# Changing a nanobody against a helix-turn-helix regulator

The starting design is a nanobody modelled against a helical face of a helix-turn-helix transcriptional regulator from Nitrososphaeria.

Target sequence: MSINIRKLSLKAKLFRGLADTTRLSILECLRNGERTTSEIVRETNQNQSNISNHLACLLDCGLVRNRREGKKVFYNLNNERVAKFLEESDIVLAEIISGLYKCVNYNDESTMINIRK

Starting nanobody: DVQLVESGGGLVQPGGSLRLSCAASESILNHYTMAWYRQGPGEQRELVAVIASSGRKAYADSVKGRFTISRDNAKNMVYLLMSNLRPEDTAVYYCNRFFGEPWGQGTQVTVSS

Co-folded model of the target and the binder:
Amino acid sequence: MSINIRKLSLKAKLFRGLADTTRLSILECLRNGERTTSEIVRETNQNQSNISNHLACLLDCGLVRNRREGKKVFYNLNNERVAKFLEESDIVLAEIISGLYKCVNYNDESTMINIRK
Amino acid sequence: DVQLVESGGGLVQPGGSLRLSCAASESILNHYTMAWYRQGPGEQRELVAVIASSGRKAYADSVKGRFTISRDNAKNMVYLLMSNLRPEDTAVYYCNRFFGEPWGQGTQVTVSS
């Protein structure tokens, strides 16, 4: 039985959509409910153009959805399965965090994850 | 926002047990992965345990098998049951969301013979 490379490419695209600290911080905001762009900007302490660009990417890869109410646009996690995925990634991260520090320090200390603080 | 208050620390002999509590001011805990951290004298703060809103748990290797994290979402509480305590467990223990800031005062645990 062969591996379906097209499905693996889609899966890799999903993970690349997640592989950015700004996009991850946006997703963390949305775990607590829907937000406008302004609320996300405030909660992430980032500039609006940067947040807007990352929201567009998250929309394109299907990790978030939006809805319009009057003149406001609200963003939310696309569905409950995305929320559960983020929750599981917390557990996986907590279990492997010491290995991640070793990998980052061995390969590139400038990208060190500082979760311990 | 949400206030988190740690309690239950104290002085205990090696091999003893303590139960730490973390009280939240509101039900916001229902949606977050919660964590216990600790910081020993002159050390950096380190992760001890996490618990997802679903109840799934993970532990640092140094405490696995000795510590148990739990949560009561109805009471807005997170707990850390510490058993078979060792002198190296001496630290200020902090409760927070897994990616949260700022930090509270913590609760001091001292394990000495």

All structures and binding effects here are model predictions, and experiments might disagree. Numbering is sequential along each chain, not an antibody scheme. Target residues are always called so; the rest are the nanobody's.

CDR1 lies against target R31, N32 and D90, while CDR2 meets target E87, E88, I91 and E95. L47, V50 and F98 gather around target A94, and CDR3 also reaches target E28 and L93. Each design builds on the running best, initially this one.

## N30K + F99L

N30 in CDR1 has no steady contact, while F99 in CDR3 rests against target E28, D90 and L93. Is N30K + F99L a good idea or a bad one?

A good one: predicted affinity rises, and both changes are kept. K30 makes no steady contact and L99 only grazes target L93, but the pose shifts and framework D61 gains a salt bridge to target K102. That repositioning may explain the gain.

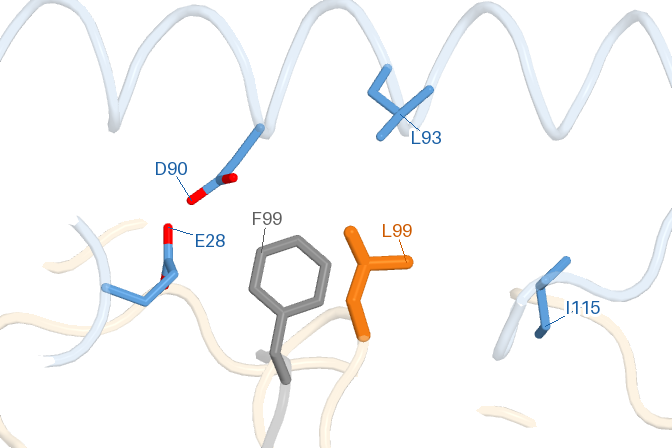
F99L, with the old side chain gray, the new one orange, and target E28, D90 and L93 blue. Only one of the repeated predictions is pictured each time, with dashes for its possible hydrogen bonds; only those that persist from model to model count as bonds in the text.

## R56K + F98Y

R56 in CDR2 forms a salt bridge with target E88, and F98 in CDR3 covers target D90, L93 and A94. Is R56K + F98Y a gain, a loss or a wash?

A large predicted loss, with no reliable pose. Lysine keeps the charge, so tyrosine's hydroxyl on a largely nonpolar patch is a suspect, though neither change is isolated.

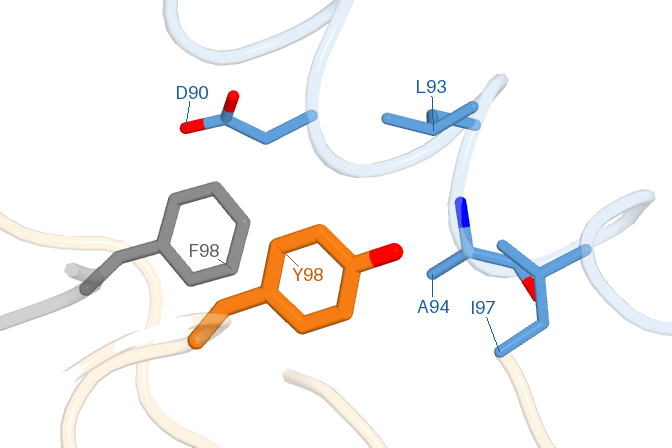
F98Y beside target D90, L93, A94 and I97.

## T33L

T33 in CDR1 hydrogen-bonds to target D90. Is T33L deleterious to predicted binding?

Yes, it is predicted to be. L33 touches target D90 and I91 but cannot make that bond. The pose shifts, costing the S54 backbone bond to target E87 and the D61 salt bridge. A small hydroxyl-bearing side chain probably suits this spot better.

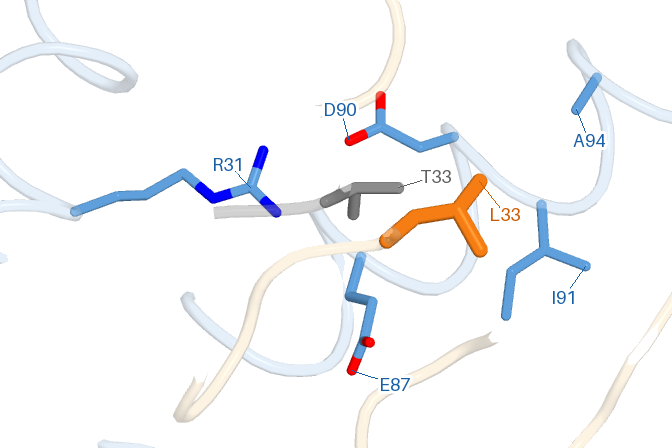
T33L beside target D90 and I91.

## Y32Q + V50K

Y32 in CDR1 lies against target E28, R31 and N32, bonding to the backbone of the first. V50 in CDR2 contacts target A94. Could Y32Q + V50K weaken the modelled interaction?

Yes, the model predicts severe weakening and cannot place the nanobody confidently. Losing the ring or putting a charge against alanine could each be responsible.

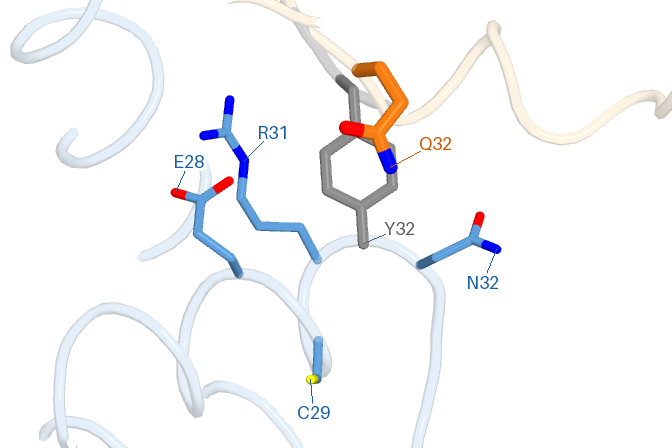
Y32Q, laid onto the earlier pose, near target E28, R31 and N32.

## F98M

F98 sits over target D90, L93 and A94. Would the F98M design be predicted to bind less well than the running best?

Yes, far weaker binding is predicted, and no dependable pose emerges. Methionine is also hydrophobic, so the flat, rigid shape of the ring seems to matter.

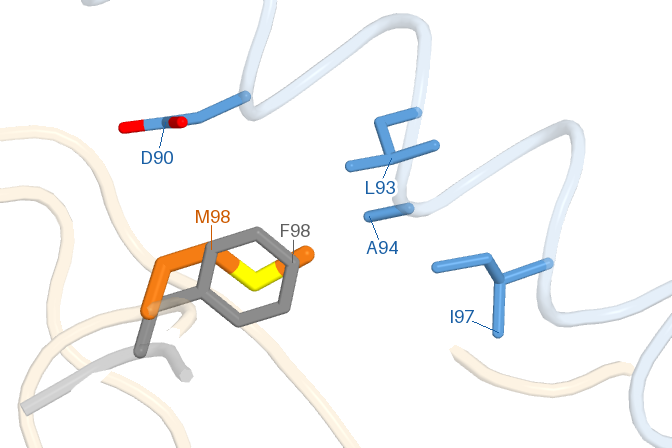
F98M beside target D90, L93, A94 and I97.

## S53W + R56S

In CDR2, S53 hydrogen-bonds to target E87, and R56 pairs with target E88. Suppose someone claims S53W + R56S is predicted to bind better than the running best. Would you agree?

Agree: it is predicted to bind better, and both changes are carried forward. W53 only brushes target E87, while S56 hydrogen-bonds to target E88 and touches target I91. The pose shifts and the D61 salt bridge goes. Serine may let the loop fit more closely, but the credit cannot be divided.

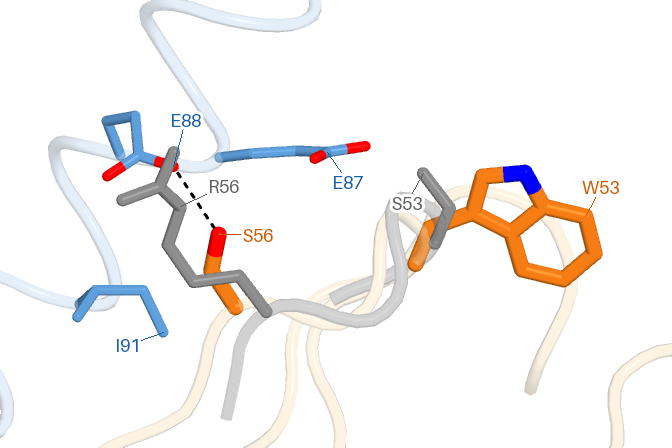
S53W + R56S beside target E87, E88 and I91.

## S27T + Y32F

S27 in CDR1 grazes target N32, and Y32 bonds to the backbone of target E28. Is S27T + Y32F a good idea for predicted binding?

No, predicted binding drops. T27 has no steady contact, and F32 still meets target R31 and N32 but lacks the bond. As the pose shifts, H31 gains hydrogen bonds while A52 and S54 lose contacts with target E87. The missing tyrosine hydroxyl is a plausible cause.

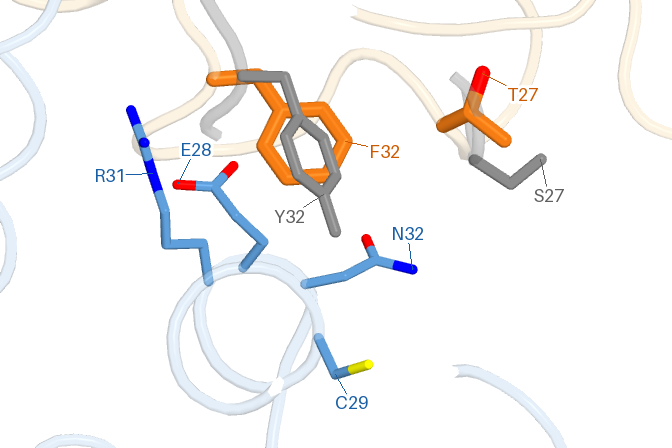
S27T + Y32F near target E28, R31 and N32.

## S27Y + P102L

S27 lightly touches target N32, and P102 in CDR3 has no steady partner. Is S27Y + P102L a gain, a loss or a wash?

A predicted loss. Neither new residue engages the target steadily. In the shifted pose V50 reaches target I91, but Y32 leaves target R31 and A52 leaves target E87, suggesting an indirect effect.

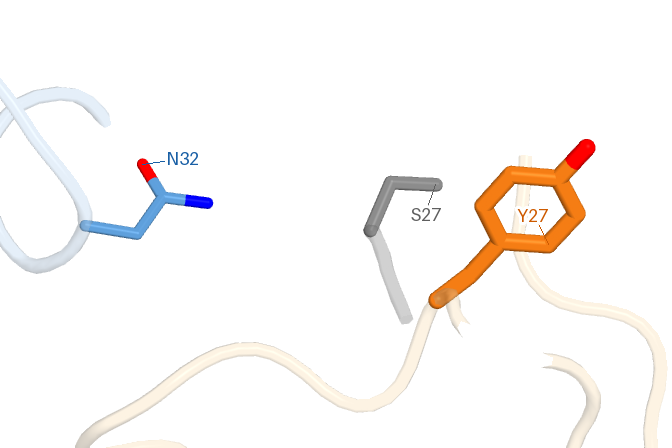
S27Y near target N32.

## H31G

H31 in CDR1 just brushes target R31 and N32. Is H31G deleterious?

No, it is predicted to be strongly advantageous, and it joins the running best. G31 makes a backbone hydrogen bond to target R31. Removing the side chain probably relieves crowding or frees the loop to bend.

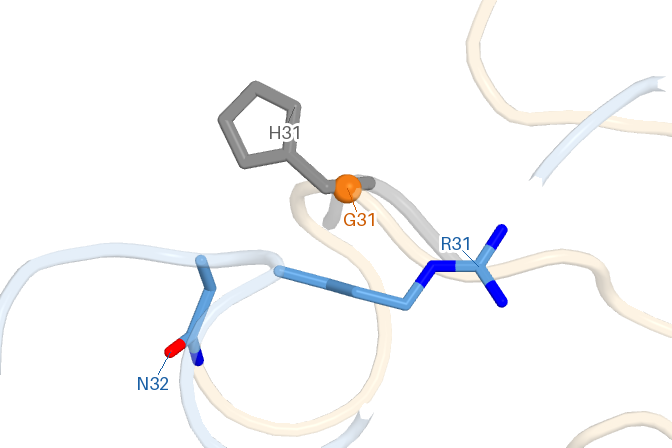
H31G beside target R31 and N32.

## F98S

F98 now contacts target D90, L93, A94 and I97. Could F98S weaken the modelled interaction?

Yes, the model predicts that it does. S98 only skims target D90, apparently leaving the hydrophobic patch uncovered. The contacts do not explain why this costs less than methionine did.

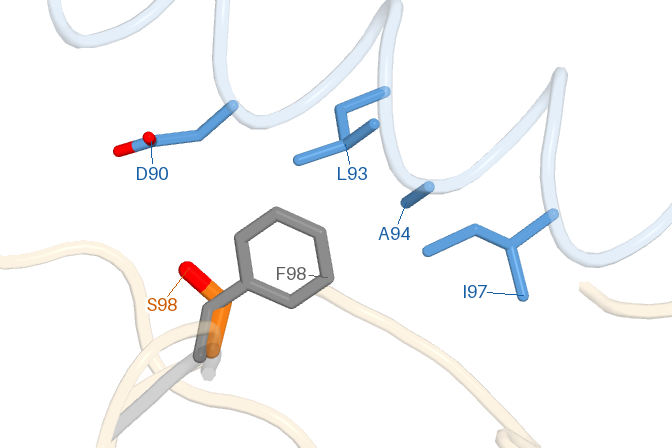
F98S beside target D90, L93, A94 and I97.

## K57M + E101Y

K57 in CDR2 grazes target I91, and E101 in CDR3 has no steady contact. Would weaker binding be predicted for K57M + E101Y?

No, comparable binding is predicted, and the running best stands. Both positions remain peripheral. A pose shift brings framework R45 and E46 against target Y101, without evident benefit.

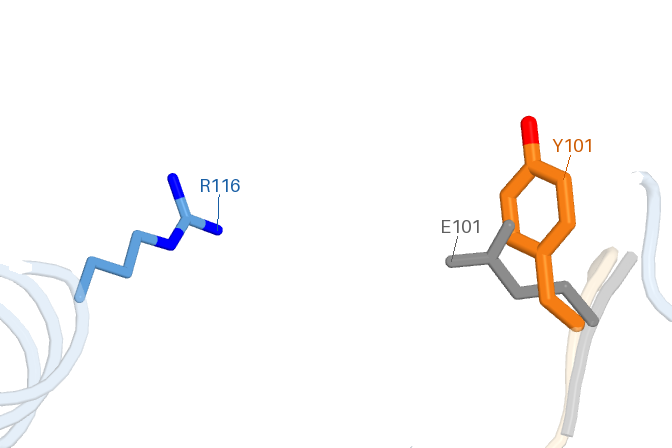
E101Y with target R116.

## Y32V + S56Q

Y32 lies along target E28, R31 and N32, and S56 bonds to target E88. Would you agree that Y32V + S56Q is predicted to make a better binder?

Disagree: it is predicted to bind worse. V32 hardly reaches target R31 and N32, and Q56 touches target I91 without bonding to target E88. New hydrogen bonds from K30, T33 and R97 apparently cannot compensate.

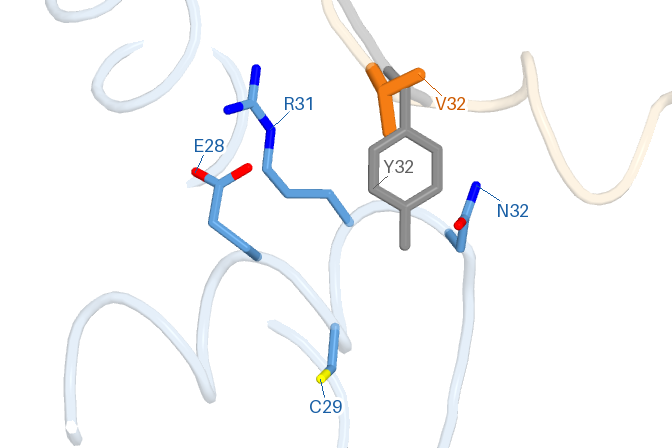
Y32V beside target E28, R31 and N32.

## T33K + F98V

T33 bonds to target D90, and F98 covers the patch around target L93 and A94. Is T33K + F98V a good idea or a bad one?

A very bad one by prediction, leaving no trustworthy pose. Lysine might complement aspartate's charge but is probably too long here, and valine cannot span what the ring does. Either could be at fault.

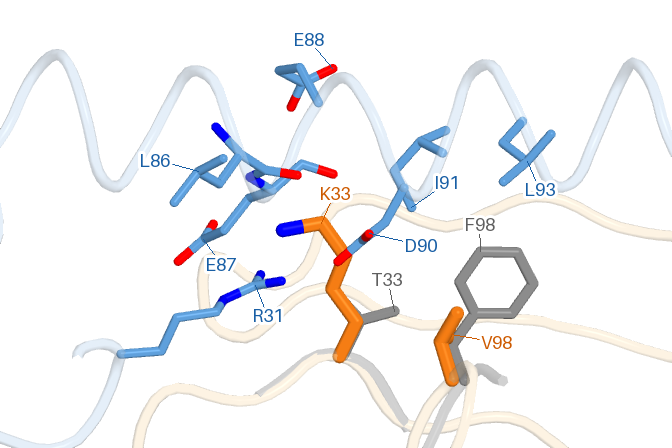
T33K + F98V, laid onto the earlier pose, near target R31, D90 and L93.

## K30N + G31F

K30 now rests against target N32, and the G31 backbone bonds to target R31. Is K30N + G31F a gain, a loss or a wash?

A large predicted loss. F31 keeps the bond and leans on target R31, but N30 only grazes target N32, and S27 loses its backbone bond to that residue. Bulk at 31 may displace the loop, though K30N could contribute.

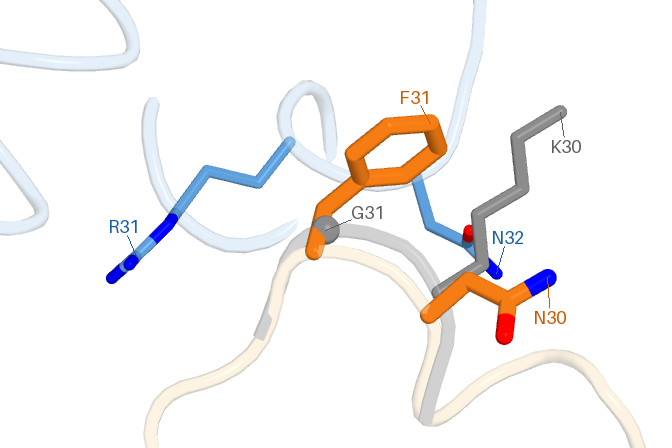
K30N + G31F beside target R31 and N32.

## V50W

V50 sits against target A94. Is V50W deleterious?

Yes, severely so in the prediction, which finds no convincing pose. Tryptophan probably cannot fit where the target helix comes this close.

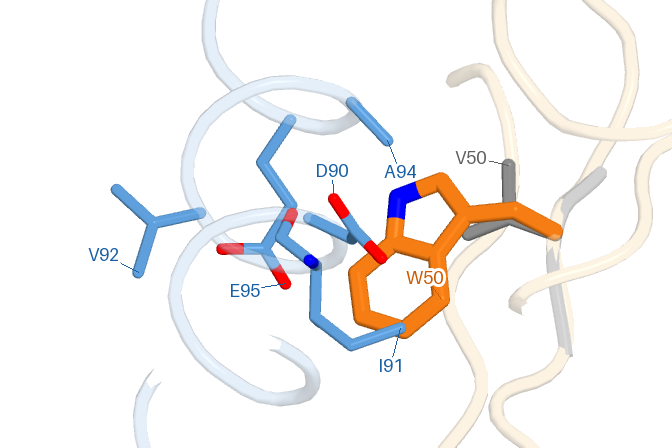
V50W, laid onto the earlier pose, near target I91, A94 and E95.

## S27R + T33G

The S27 backbone bonds to target N32, and T33 bonds to target D90. Could S27R + T33G weaken the modelled interaction?

Yes, it is expected to weaken it greatly. R27 preserves the backbone bond, but G33 scarcely touches target R31 and D90, and A52 loses target E87. Removing threonine looks the likelier cause.

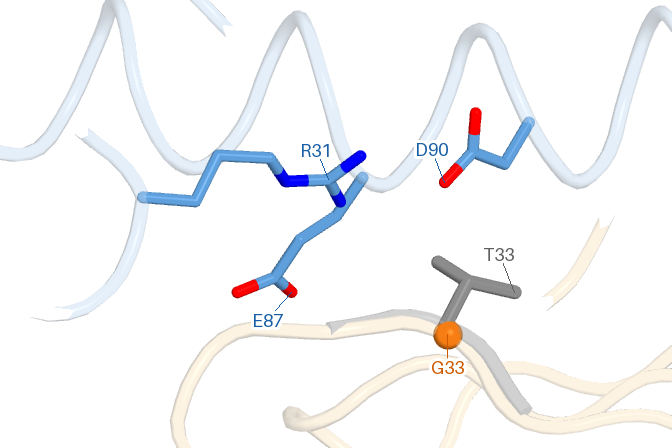
T33G beside target R31, E87 and D90.

## L29F + E101G

Neither L29 in CDR1 nor E101 in CDR3 contacts the target steadily. Would the L29F + E101G design be predicted to bind less well than the running best?

No, better binding is predicted, and both changes are kept. Neither new residue makes steady contact, but CDR1 trades bonds. The E26 and K30 backbones bond to target N32 and T33 bonds to target R31, while the S27 and G31 backbone bonds disappear. The benefit may come through loop shape.

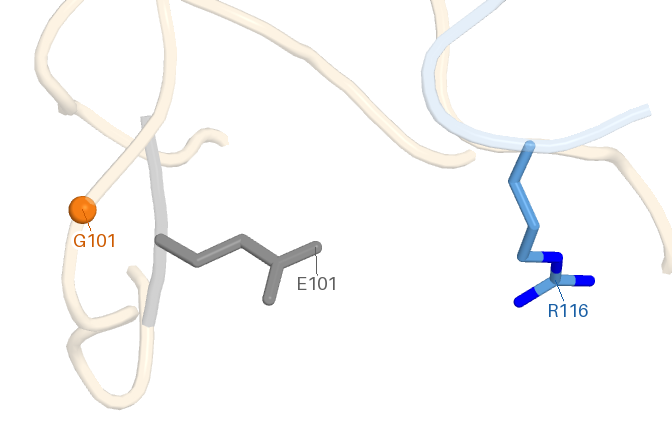
E101G with target R116.

## G31Y + F98M

G31 now only brushes target R31, and F98 covers target D90, L93 and A94. Would you agree that G31Y + F98M is predicted to make a better binder?

Disagree: it is predicted to bind far worse. Y31 leans on target R31 and M98 keeps the ring's partners, but the pose shifts and K30 loses its bond to target N32. F98M was costly alone, so tyrosine's share is uncertain.

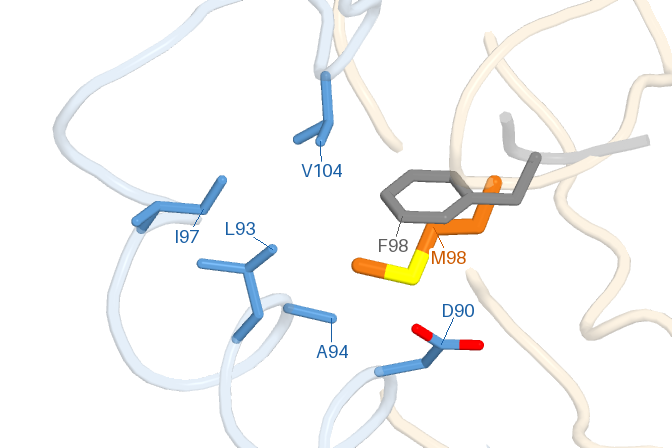
F98M beside target D90, L93 and A94.

## T33V + S56I

T33 hydrogen-bonds to target R31 and D90, and S56 to target E88. Is T33V + S56I a good idea for predicted binding?

No, predicted binding falls sharply and the pose becomes uncertain. Valine nearly matches threonine's shape, and both changes remove hydroxyls facing acidic residues, which points to lost hydrogen bonding at one or both sites.

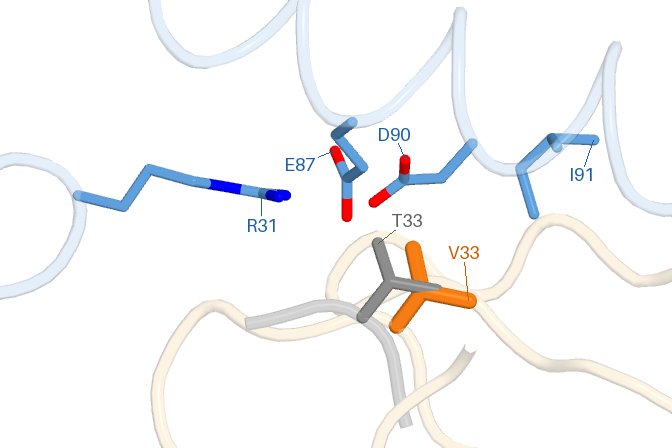
T33V beside target R31, E87 and D90.

## What this target wants

The best design carries L29F + N30K + H31G + S53W + R56S + F99L + E101G. It has a confidently modelled interface and is predicted to bind far better than the start.

Final nanobody: DVQLVESGGGLVQPGGSLRLSCAASESIFKGYTMAWYRQGPGEQRELVAVIAWSGSKAYADSVKGRFTISRDNAKNMVYLLMSNLRPEDTAVYYCNRFLGGPWGQGTQVTVSS

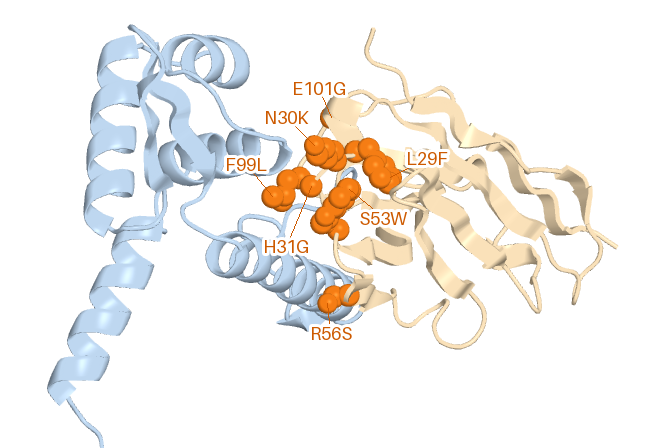
The final complex, with the target pale blue, the nanobody pale orange and changed side chains as orange spheres.

The predictions favor a closely fitted hydrophobic center, with phenylalanine at 98 over target L93 and A94 and compact valine at 50. Around it they favor hydroxyls: Y32 toward the backbone of target E28, T33 toward target R31 and D90, and S54 and S56 toward target E87 and E88. Glycine at 31 appears to help CDR1 settle beside target R31 and N32. Evidence for the other retained changes is weaker, since they arrive in pairs.

The predictions argue against replacing F98 or T33, enlarging V50 and, less directly, putting rings at 31 or removing the hydroxyls at 32 and 56. Extra contacts alone do not reliably help on this surface.